A tyrosine on a β-strand, with phenylalanine and methionine side chains nearby, marks the site examined here on protein yippee-like 1 isoform X1 from Erythranthe guttata. The starting design was a 67-residue minibinder with two helices and no reliably predicted position on the target. Every structure and effect described here was computed, not measured.

Target sequence: MEGPSLVCYEQNKDTRFFVCRHCKTHLSLYSEMLYRYPTSHVAIFGSMVNVDLLSDKHPIEPGETSAAAFCINCESQVGYKFIALRLETYALKTGRFMVDTSELLFWNGNHMVYADSGVPVQNA

Starting binder sequence: RRRRRRRRRRLSSGARSREIRRLFRAFVRSFQVYLEAEQNPGVSRAEVERARRRSDRAFRAHYDALR

A model of the two together, with the target as the first chain:
Amino acid sequence: MEGPSLVCYEQNKDTRFFVCRHCKTHLSLYSEMLYRYPTSHVAIFGSMVNVDLLSDKHPIEPGETSAAAFCINCESQVGYKFIALRLETYALKTGRFMVDTSELLFWNGNHMVYADSGVPVQNA
Amino acid sequence: RRRRRRRRRRLSSGARSREIRRLFRAFVRSFQVYLEAEQNPGVSRAEVERARRRSDRAFRAHYDALR
């Protein structure tokens, strides 16, 4: 299979990572999550894997460009990557991802949980 | 199976697309305000918390428009 290689993390008691809620494609390591804001369902990631960027729209504002980021497997949007920012904060910087944690599951070393609530995923 | 693209739903209407972008911009700006307040020792905890709640509401508005 010579298509795009999917990055896969090891899933064991020593690893922590996020996956797409819809298709379980691996998306980023816990160590890549720079900031988390649970009440707003926002996390800032330094990098992600297995995502494509869309830049089919003009920037939201002049001088600020972001690209929608989506899972390459199921095409669900997981957030945005900042391409250019007029005003950077300590958290919102060019190159970082603003991720909607409601689109993620999290492997916590023992269970796969919903990233925004921490509730274990049940195979109901 | 070809999954439905969330991108397509957001692009189904010019008015809807403009509203989604407006809401995202409002959220980003309010979140930037919150983040700067959190890092400024001259800003009270109460003011930081108000900024956080404002950004939460803006995020929810944007999230609801996507769904």

## Variant 1

Leu11→Ile + Arg21→Lys altered a loop and the first helix of the binder, where neither residue had contacts that could be assigned. Predicted affinity was essentially unchanged. These conservative changes left the binding mode unresolved, and the starting design remained the running best.

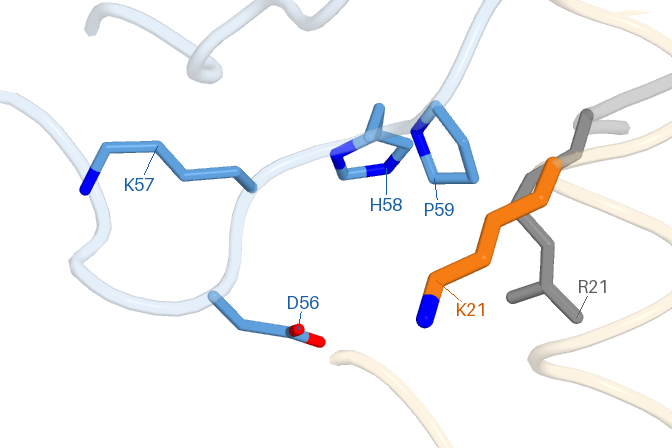
Arg21→Lys near target Asp56, Lys57, His58 and Pro59, with the old side chain in gray, the new one in orange and target residues in blue. Each close-up shows one of several predicted models, with close polar atoms joined by dashes; only those that persist from model to model count as bonds in the text.

## Variant 2

Phe59→Leu shrank a hydrophobic side chain in the second helix, again with no known partner. The change was computed to be neutral and was not kept. The binder still could not be placed, so little was learned about this position.

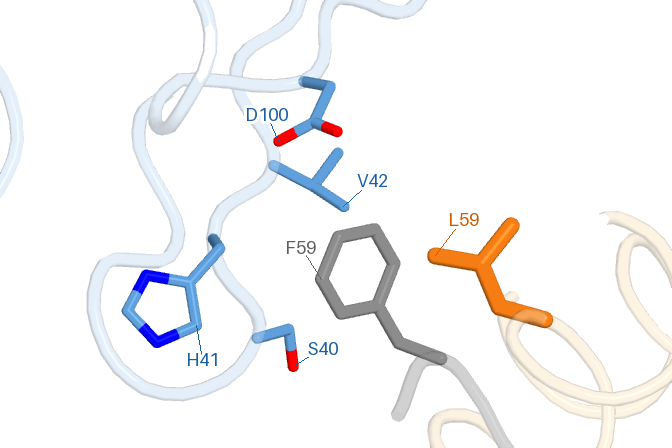
Phe59→Leu with target Ser40, His41, Val42 and Asp100.

## Variant 3

Gln32→Arg added a positive charge to the first helix, where the glutamine had no assignable contacts. Predicted affinity rose sharply, and this variant became the running best. The binder now took up a defined position, with Arg32 forming a salt bridge to target Glu64, hydrogen-bonding to the backbone of target Leu87 and resting against that leucine. Arginine's long side chain and charged tip probably allowed it to engage both residues and anchor the helix.

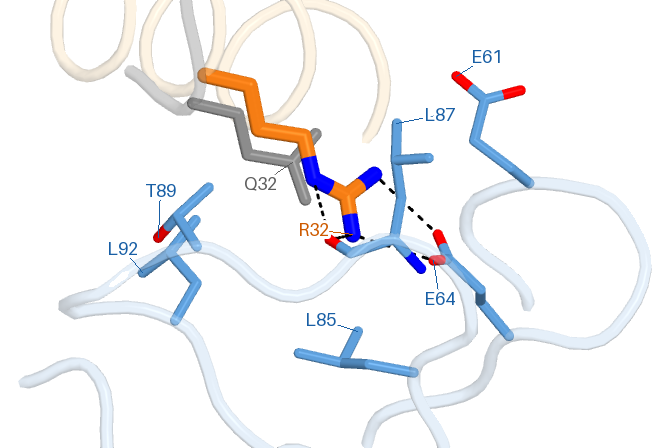
Gln32→Arg with target Glu61, Glu64, Leu85, Leu87, Thr89 and Leu92.

## Variant 4

His62→Tyr replaced a second-helix histidine that lay against target Tyr80 and hydrogen-bonded to it. The change was predicted to destabilize the complex severely and was discarded. Tyr62 preserved both interactions, and binder Arg32 even gained contact with target Thr89, so the contacts did not account for the loss.

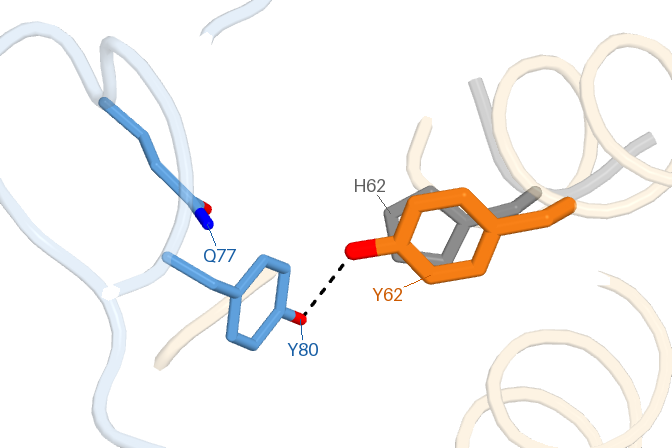
His62→Tyr with target Gln77 and Tyr80.

## Variant 5

Asp56→Ser shortened a second-helix residue that touched target Thr39 and Ser40, hydrogen-bonding to the former and to the backbone of the latter. Predicted affinity held steady, leaving the running best in place. Ser56 made only a hydrogen bond to the Thr39 backbone, and binder Leu35 lost contact with target Thr89. The aspartate's charge and fuller set of contacts appeared dispensable.

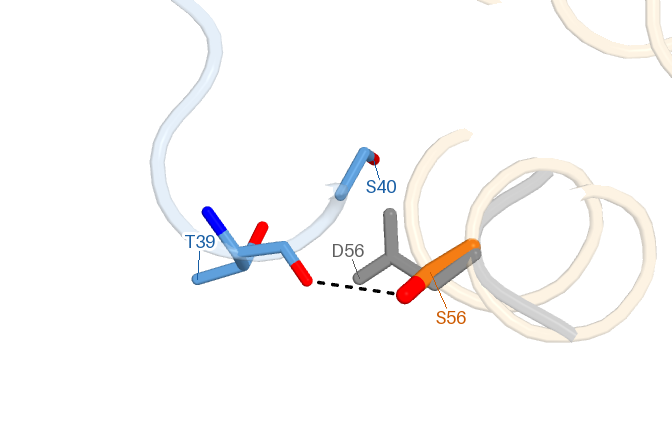
Asp56→Ser with target Thr39 and Ser40.

## Variant 6

Phe24→Trp enlarged a first-helix ring that sat against target Ile60, Tyr80 and Met98. This was predicted to boost binding, and Trp24 joined Arg32 in the running best. The indole retained Tyr80 and Met98, exchanged Ile60 for Phe82 and formed a hydrogen bond with target Ser66. Its broader surface and ring NH, which phenylalanine lacks, plausibly suited a hydrophobic patch with a hydroxyl beside it. The gain came although binder Arg52 and Asp56 lost contacts with target Thr39.

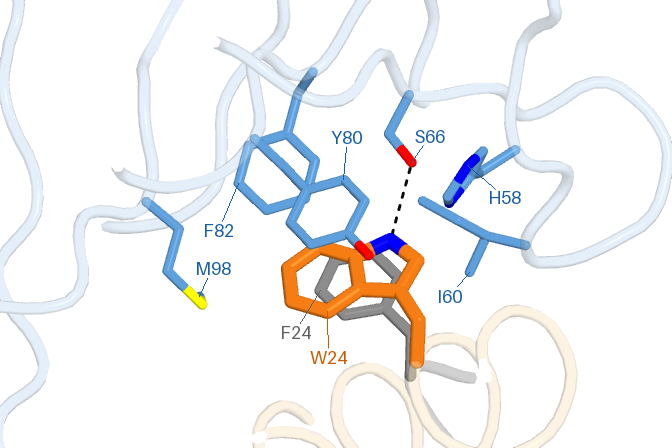
Phe24→Trp with target His58, Ile60, Ser66, Tyr80, Phe82 and Met98.

## Variant 7

Val28→Ile lengthened a first-helix side chain that touched target Ile60. No appreciable effect on binding was predicted, and valine was retained. Ile28 also reached target Phe82 and Met98, but binder Trp24 lost its contact with Phe82. The two binder residues may have been competing for the same hydrophobic surface.

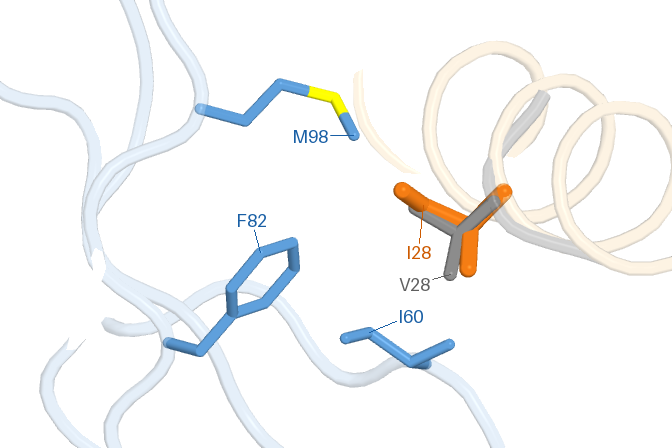
Val28→Ile with target Ile60, Phe82 and Met98.

## Variant 8

Leu35→Ile moved the branch point of a first-helix residue nestled among target Tyr37, Thr89, Tyr90 and Leu92. Predicted affinity barely moved, so leucine stayed. Ile35 met the same neighbors, suggesting that this patch accepted either shape. Elsewhere, binder Phe31 gained contact with target Val42, while a few interactions lapsed, including the hydrogen bond from binder Glu38 to target Tyr90.

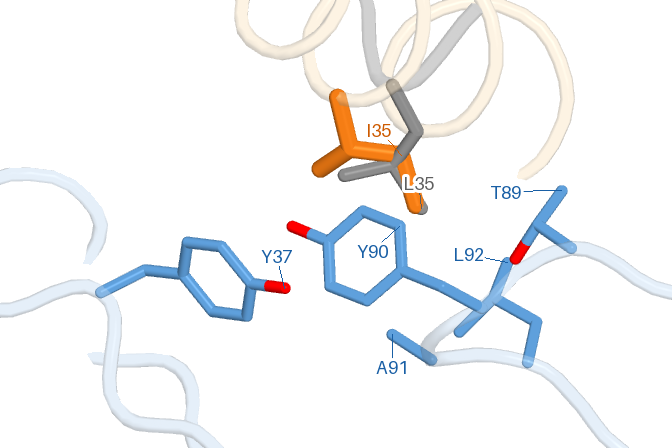
Leu35→Ile with target Tyr37, Thr89, Tyr90, Ala91 and Leu92.

## Variant 9

Arg32→Pro removed the side chain that engaged target Glu64 and Leu87. Predicted affinity fell steeply, and the variant was dropped. The binder no longer had a dependable position on the target. Proline could not supply the salt bridge or the side-chain hydrogen bond and, lacking a backbone NH, may also have distorted the first helix.

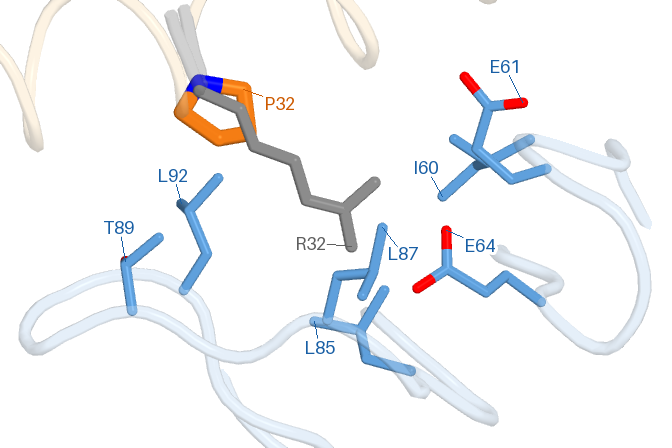
Arg32→Pro, laid onto the earlier design's pose, with target Ile60, Glu61, Glu64, Leu87 and Leu92.

## Variant 10

Arg25→Gly + Leu66→Phe changed a residue in each helix; Arg25 had rested on target Ile60, and Leu66 on target Gln77. The pair was computed to be unfavorable and was not adopted. Gly25 only grazed target Pro59 and Ile60, whereas Phe66 still met Gln77. Binder Arg29 lost its salt bridge to target Glu61 but gained a hydrogen bond to the Ile60 backbone. Glycine's missing side chain and poor helix propensity offered a likely explanation, though the two changes were not separated.

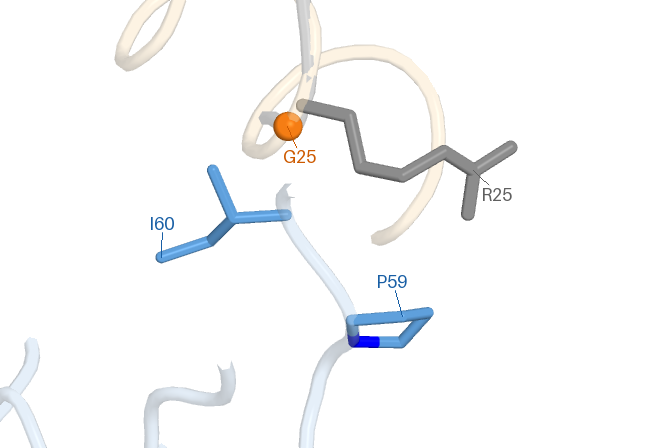
Arg25→Gly with target Pro59 and Ile60.

## Variant 11

Phe27→Tyr + Arg29→Gln altered two first-helix residues, the former touching target Met98 and the latter forming a salt bridge with target Glu61. Predicted affinity decreased, and the running best stood. Tyr27 stayed against Met98, while Gln29 touched Glu61 and made a hydrogen bond in place of the salt bridge. The cost could have come from losing the charge pair, from placing a hydroxyl near a nonpolar surface, or from both.

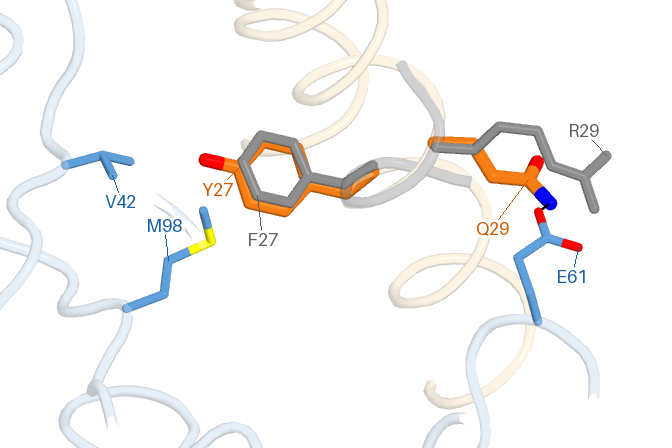
Phe27→Tyr + Arg29→Gln with target Val42, Glu61 and Met98.

## Variant 12

Arg32→Gln + Leu66→Asn restored the original glutamine at the position engaging target Glu64 and Leu87, and replaced the leucine beside target Gln77. Together they were predicted to diminish binding greatly, and neither was kept. Gln32 maintained the hydrogen bond to the Leu87 backbone and touched target Leu92, but had no salt bridge; Asn66 hydrogen-bonded to Gln77. Given variant 3, loss of the pairing with Glu64 was the likelier cause, although Asn66 may have contributed.

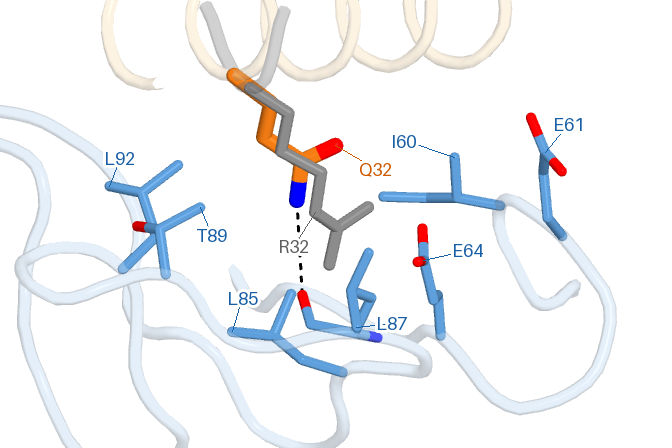
Arg32→Gln with target Ile60, Glu61, Glu64, Leu87 and Leu92.

## Variant 13

Arg21→Lys + Glu47→Asp made a charge-preserving change in each helix. Arg21 had formed a salt bridge with target Asp56, hydrogen-bonded to the backbone of target Lys57 and touched target His58; Glu47 had no persistent partner. Predicted affinity increased, and both changes entered the running best.

Lys21 kept the salt bridge and the His58 contact but not the backbone hydrogen bond, while Asp47 made no lasting contact. Binder Trp24 now also reached His58, perhaps because the slimmer lysine left more room. Neither change could be credited alone, and Lys21 had shown no benefit in variant 1, when the binder lacked a defined position.

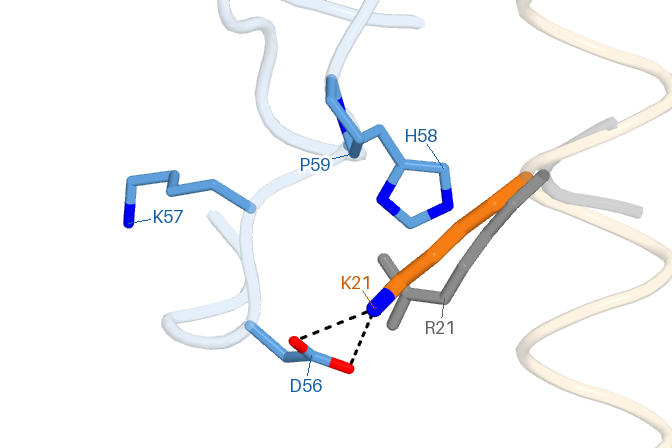
Arg21→Lys with target Asp56, Lys57, His58 and Pro59.

## Variant 14

Ile20→Asn put a polar amide in place of a first-helix residue that only brushed target His58 and Tyr80. The change was predicted to destabilize the complex and was set aside. Asn20 made no lasting contact with the target. So slight a loss of contact explained little; the isoleucine may instead have supported the binder's own fold, as asparagine is less hydrophobic and a poorer helix former.

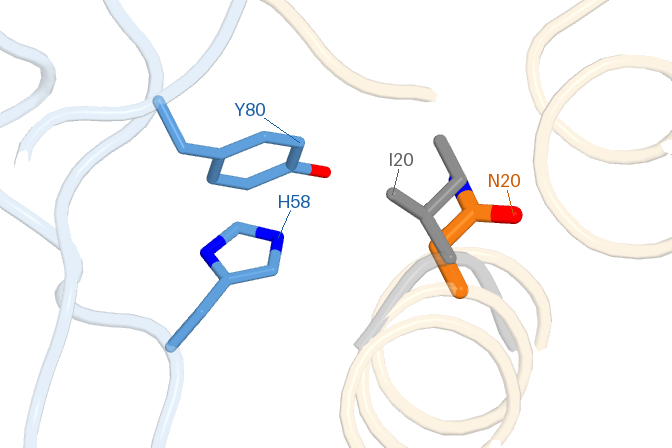
Ile20→Asn with target His58 and Tyr80.

## Variant 15

His62→Tyr was tried again, now in the presence of Trp24, Lys21 and Asp47, with the histidine still lying against and hydrogen-bonded to target Tyr80. It was computed to be strongly unfavorable, and histidine was retained. This time Tyr62 only skimmed target Gln77 and Tyr80, and binder Trp24 lost contact with target Phe82, although new contacts appeared elsewhere. Because variant 4 had suffered with the hydrogen bond intact, a poor fit of the longer ring was a more consistent inference than loss of that bond.

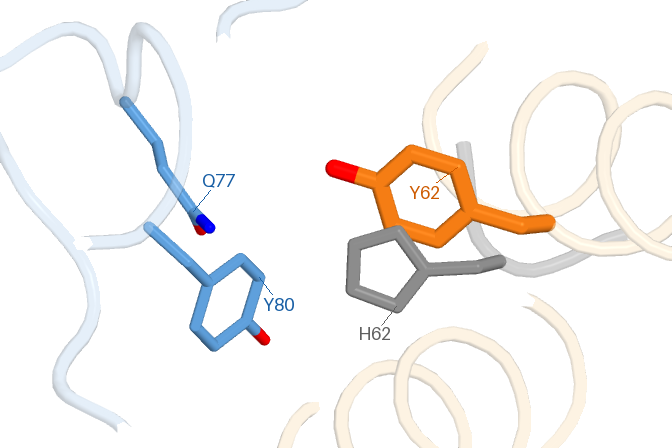
His62→Tyr with target Gln77 and Tyr80.

## Variant 16

Arg52→Leu removed a second-helix side chain that hydrogen-bonded to target Thr39. Predicted affinity stayed level, and the running best was unchanged. Leu52 hardly reached target Thr39 and Ser40, which suggested that the hydrogen bond had contributed little.

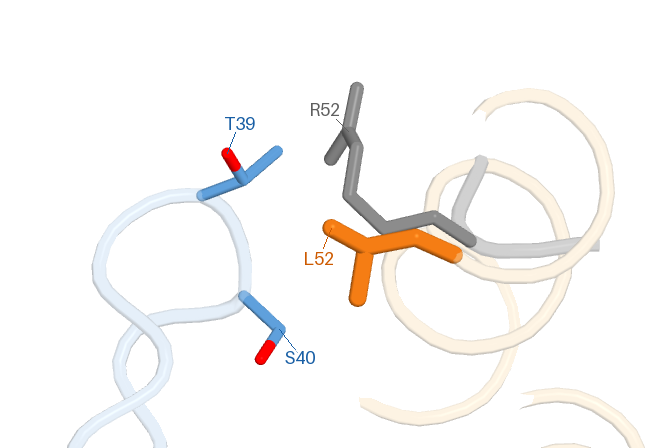
Arg52→Leu with target Thr39 and Ser40.

## Variant 17

Leu66→Val trimmed the residue near the end of the second helix that rested on target Gln77. The effect on predicted binding was negligible, and the change was not carried forward. Val66 made only marginal contact with Gln77, so close packing there seemed unnecessary. This was compatible with positions 25 and 32 driving the losses in variants 10 and 12, but did not clear Phe66 or Asn66.

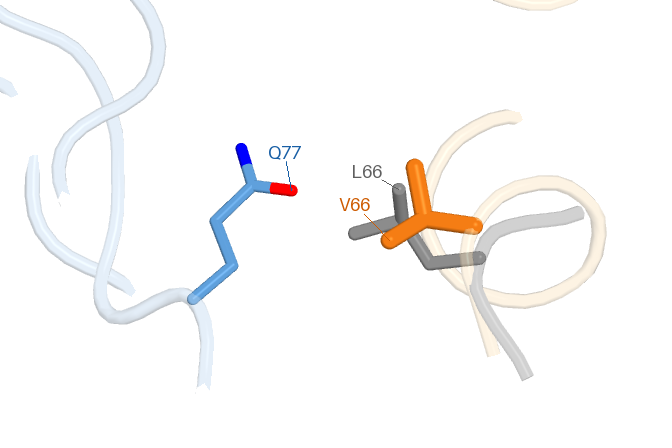
Leu66→Val with target Gln77.

## Variant 18

Arg52→Tyr introduced an aromatic ring at the position hydrogen-bonded to target Thr39. The complex was predicted to be about as stable as before, so arginine remained. Tyr52 lay against Thr39 and hydrogen-bonded to it and to the backbone at both Thr39 and Ser40 of the target. As neither fewer nor more contacts had made a difference, this position probably had little influence on the interface.

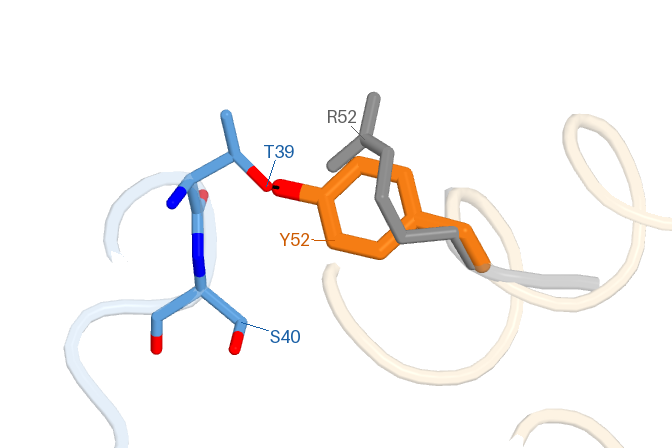
Arg52→Tyr with target Thr39 and Ser40.

## Final design

The best design overall was variant 13, carrying Arg21→Lys + Phe24→Trp + Gln32→Arg + Glu47→Asp. Its predicted affinity was far above that of the starting design, and its interface was modelled with confidence.

Final binder sequence: RRRRRRRRRRLSSGARSREIKRLWRAFVRSFRVYLEAEQNPGVSRADVERARRRSDRAFRAHYDALR

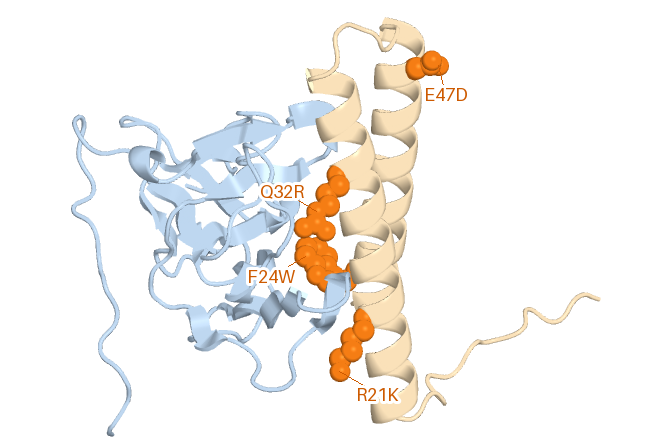
The whole final complex, with the target in pale blue, the binder in pale orange and side chains that differ from the start as orange spheres.

The predictions favored an interface carried mainly by the first helix. The clearest preferences were for arginine at binder position 32, spanning target Glu64 and the Leu87 backbone, and for tryptophan at position 24, covering target His58, Tyr80, Phe82 and Met98 while hydrogen-bonding to Ser66. Positive side chains at positions 21 and 29 matched target Asp56 and Glu61, although the evidence for them came from paired changes. Binder Phe27, Val28, Phe31 and Leu35 supplied hydrophobic contact along target Ile60, Met98, Tyr37 and Leu92, and isoleucine served about equally well at 28 or 35.

On the second helix, the predictions favored histidine at position 62 against target Tyr80, whereas positions 52, 56 and 66 tolerated the single changes tried. They argued against proline or glutamine at 32, tyrosine at 62 and asparagine at 20, and against the pairs Gly25 with Phe66 and Tyr27 with Gln29.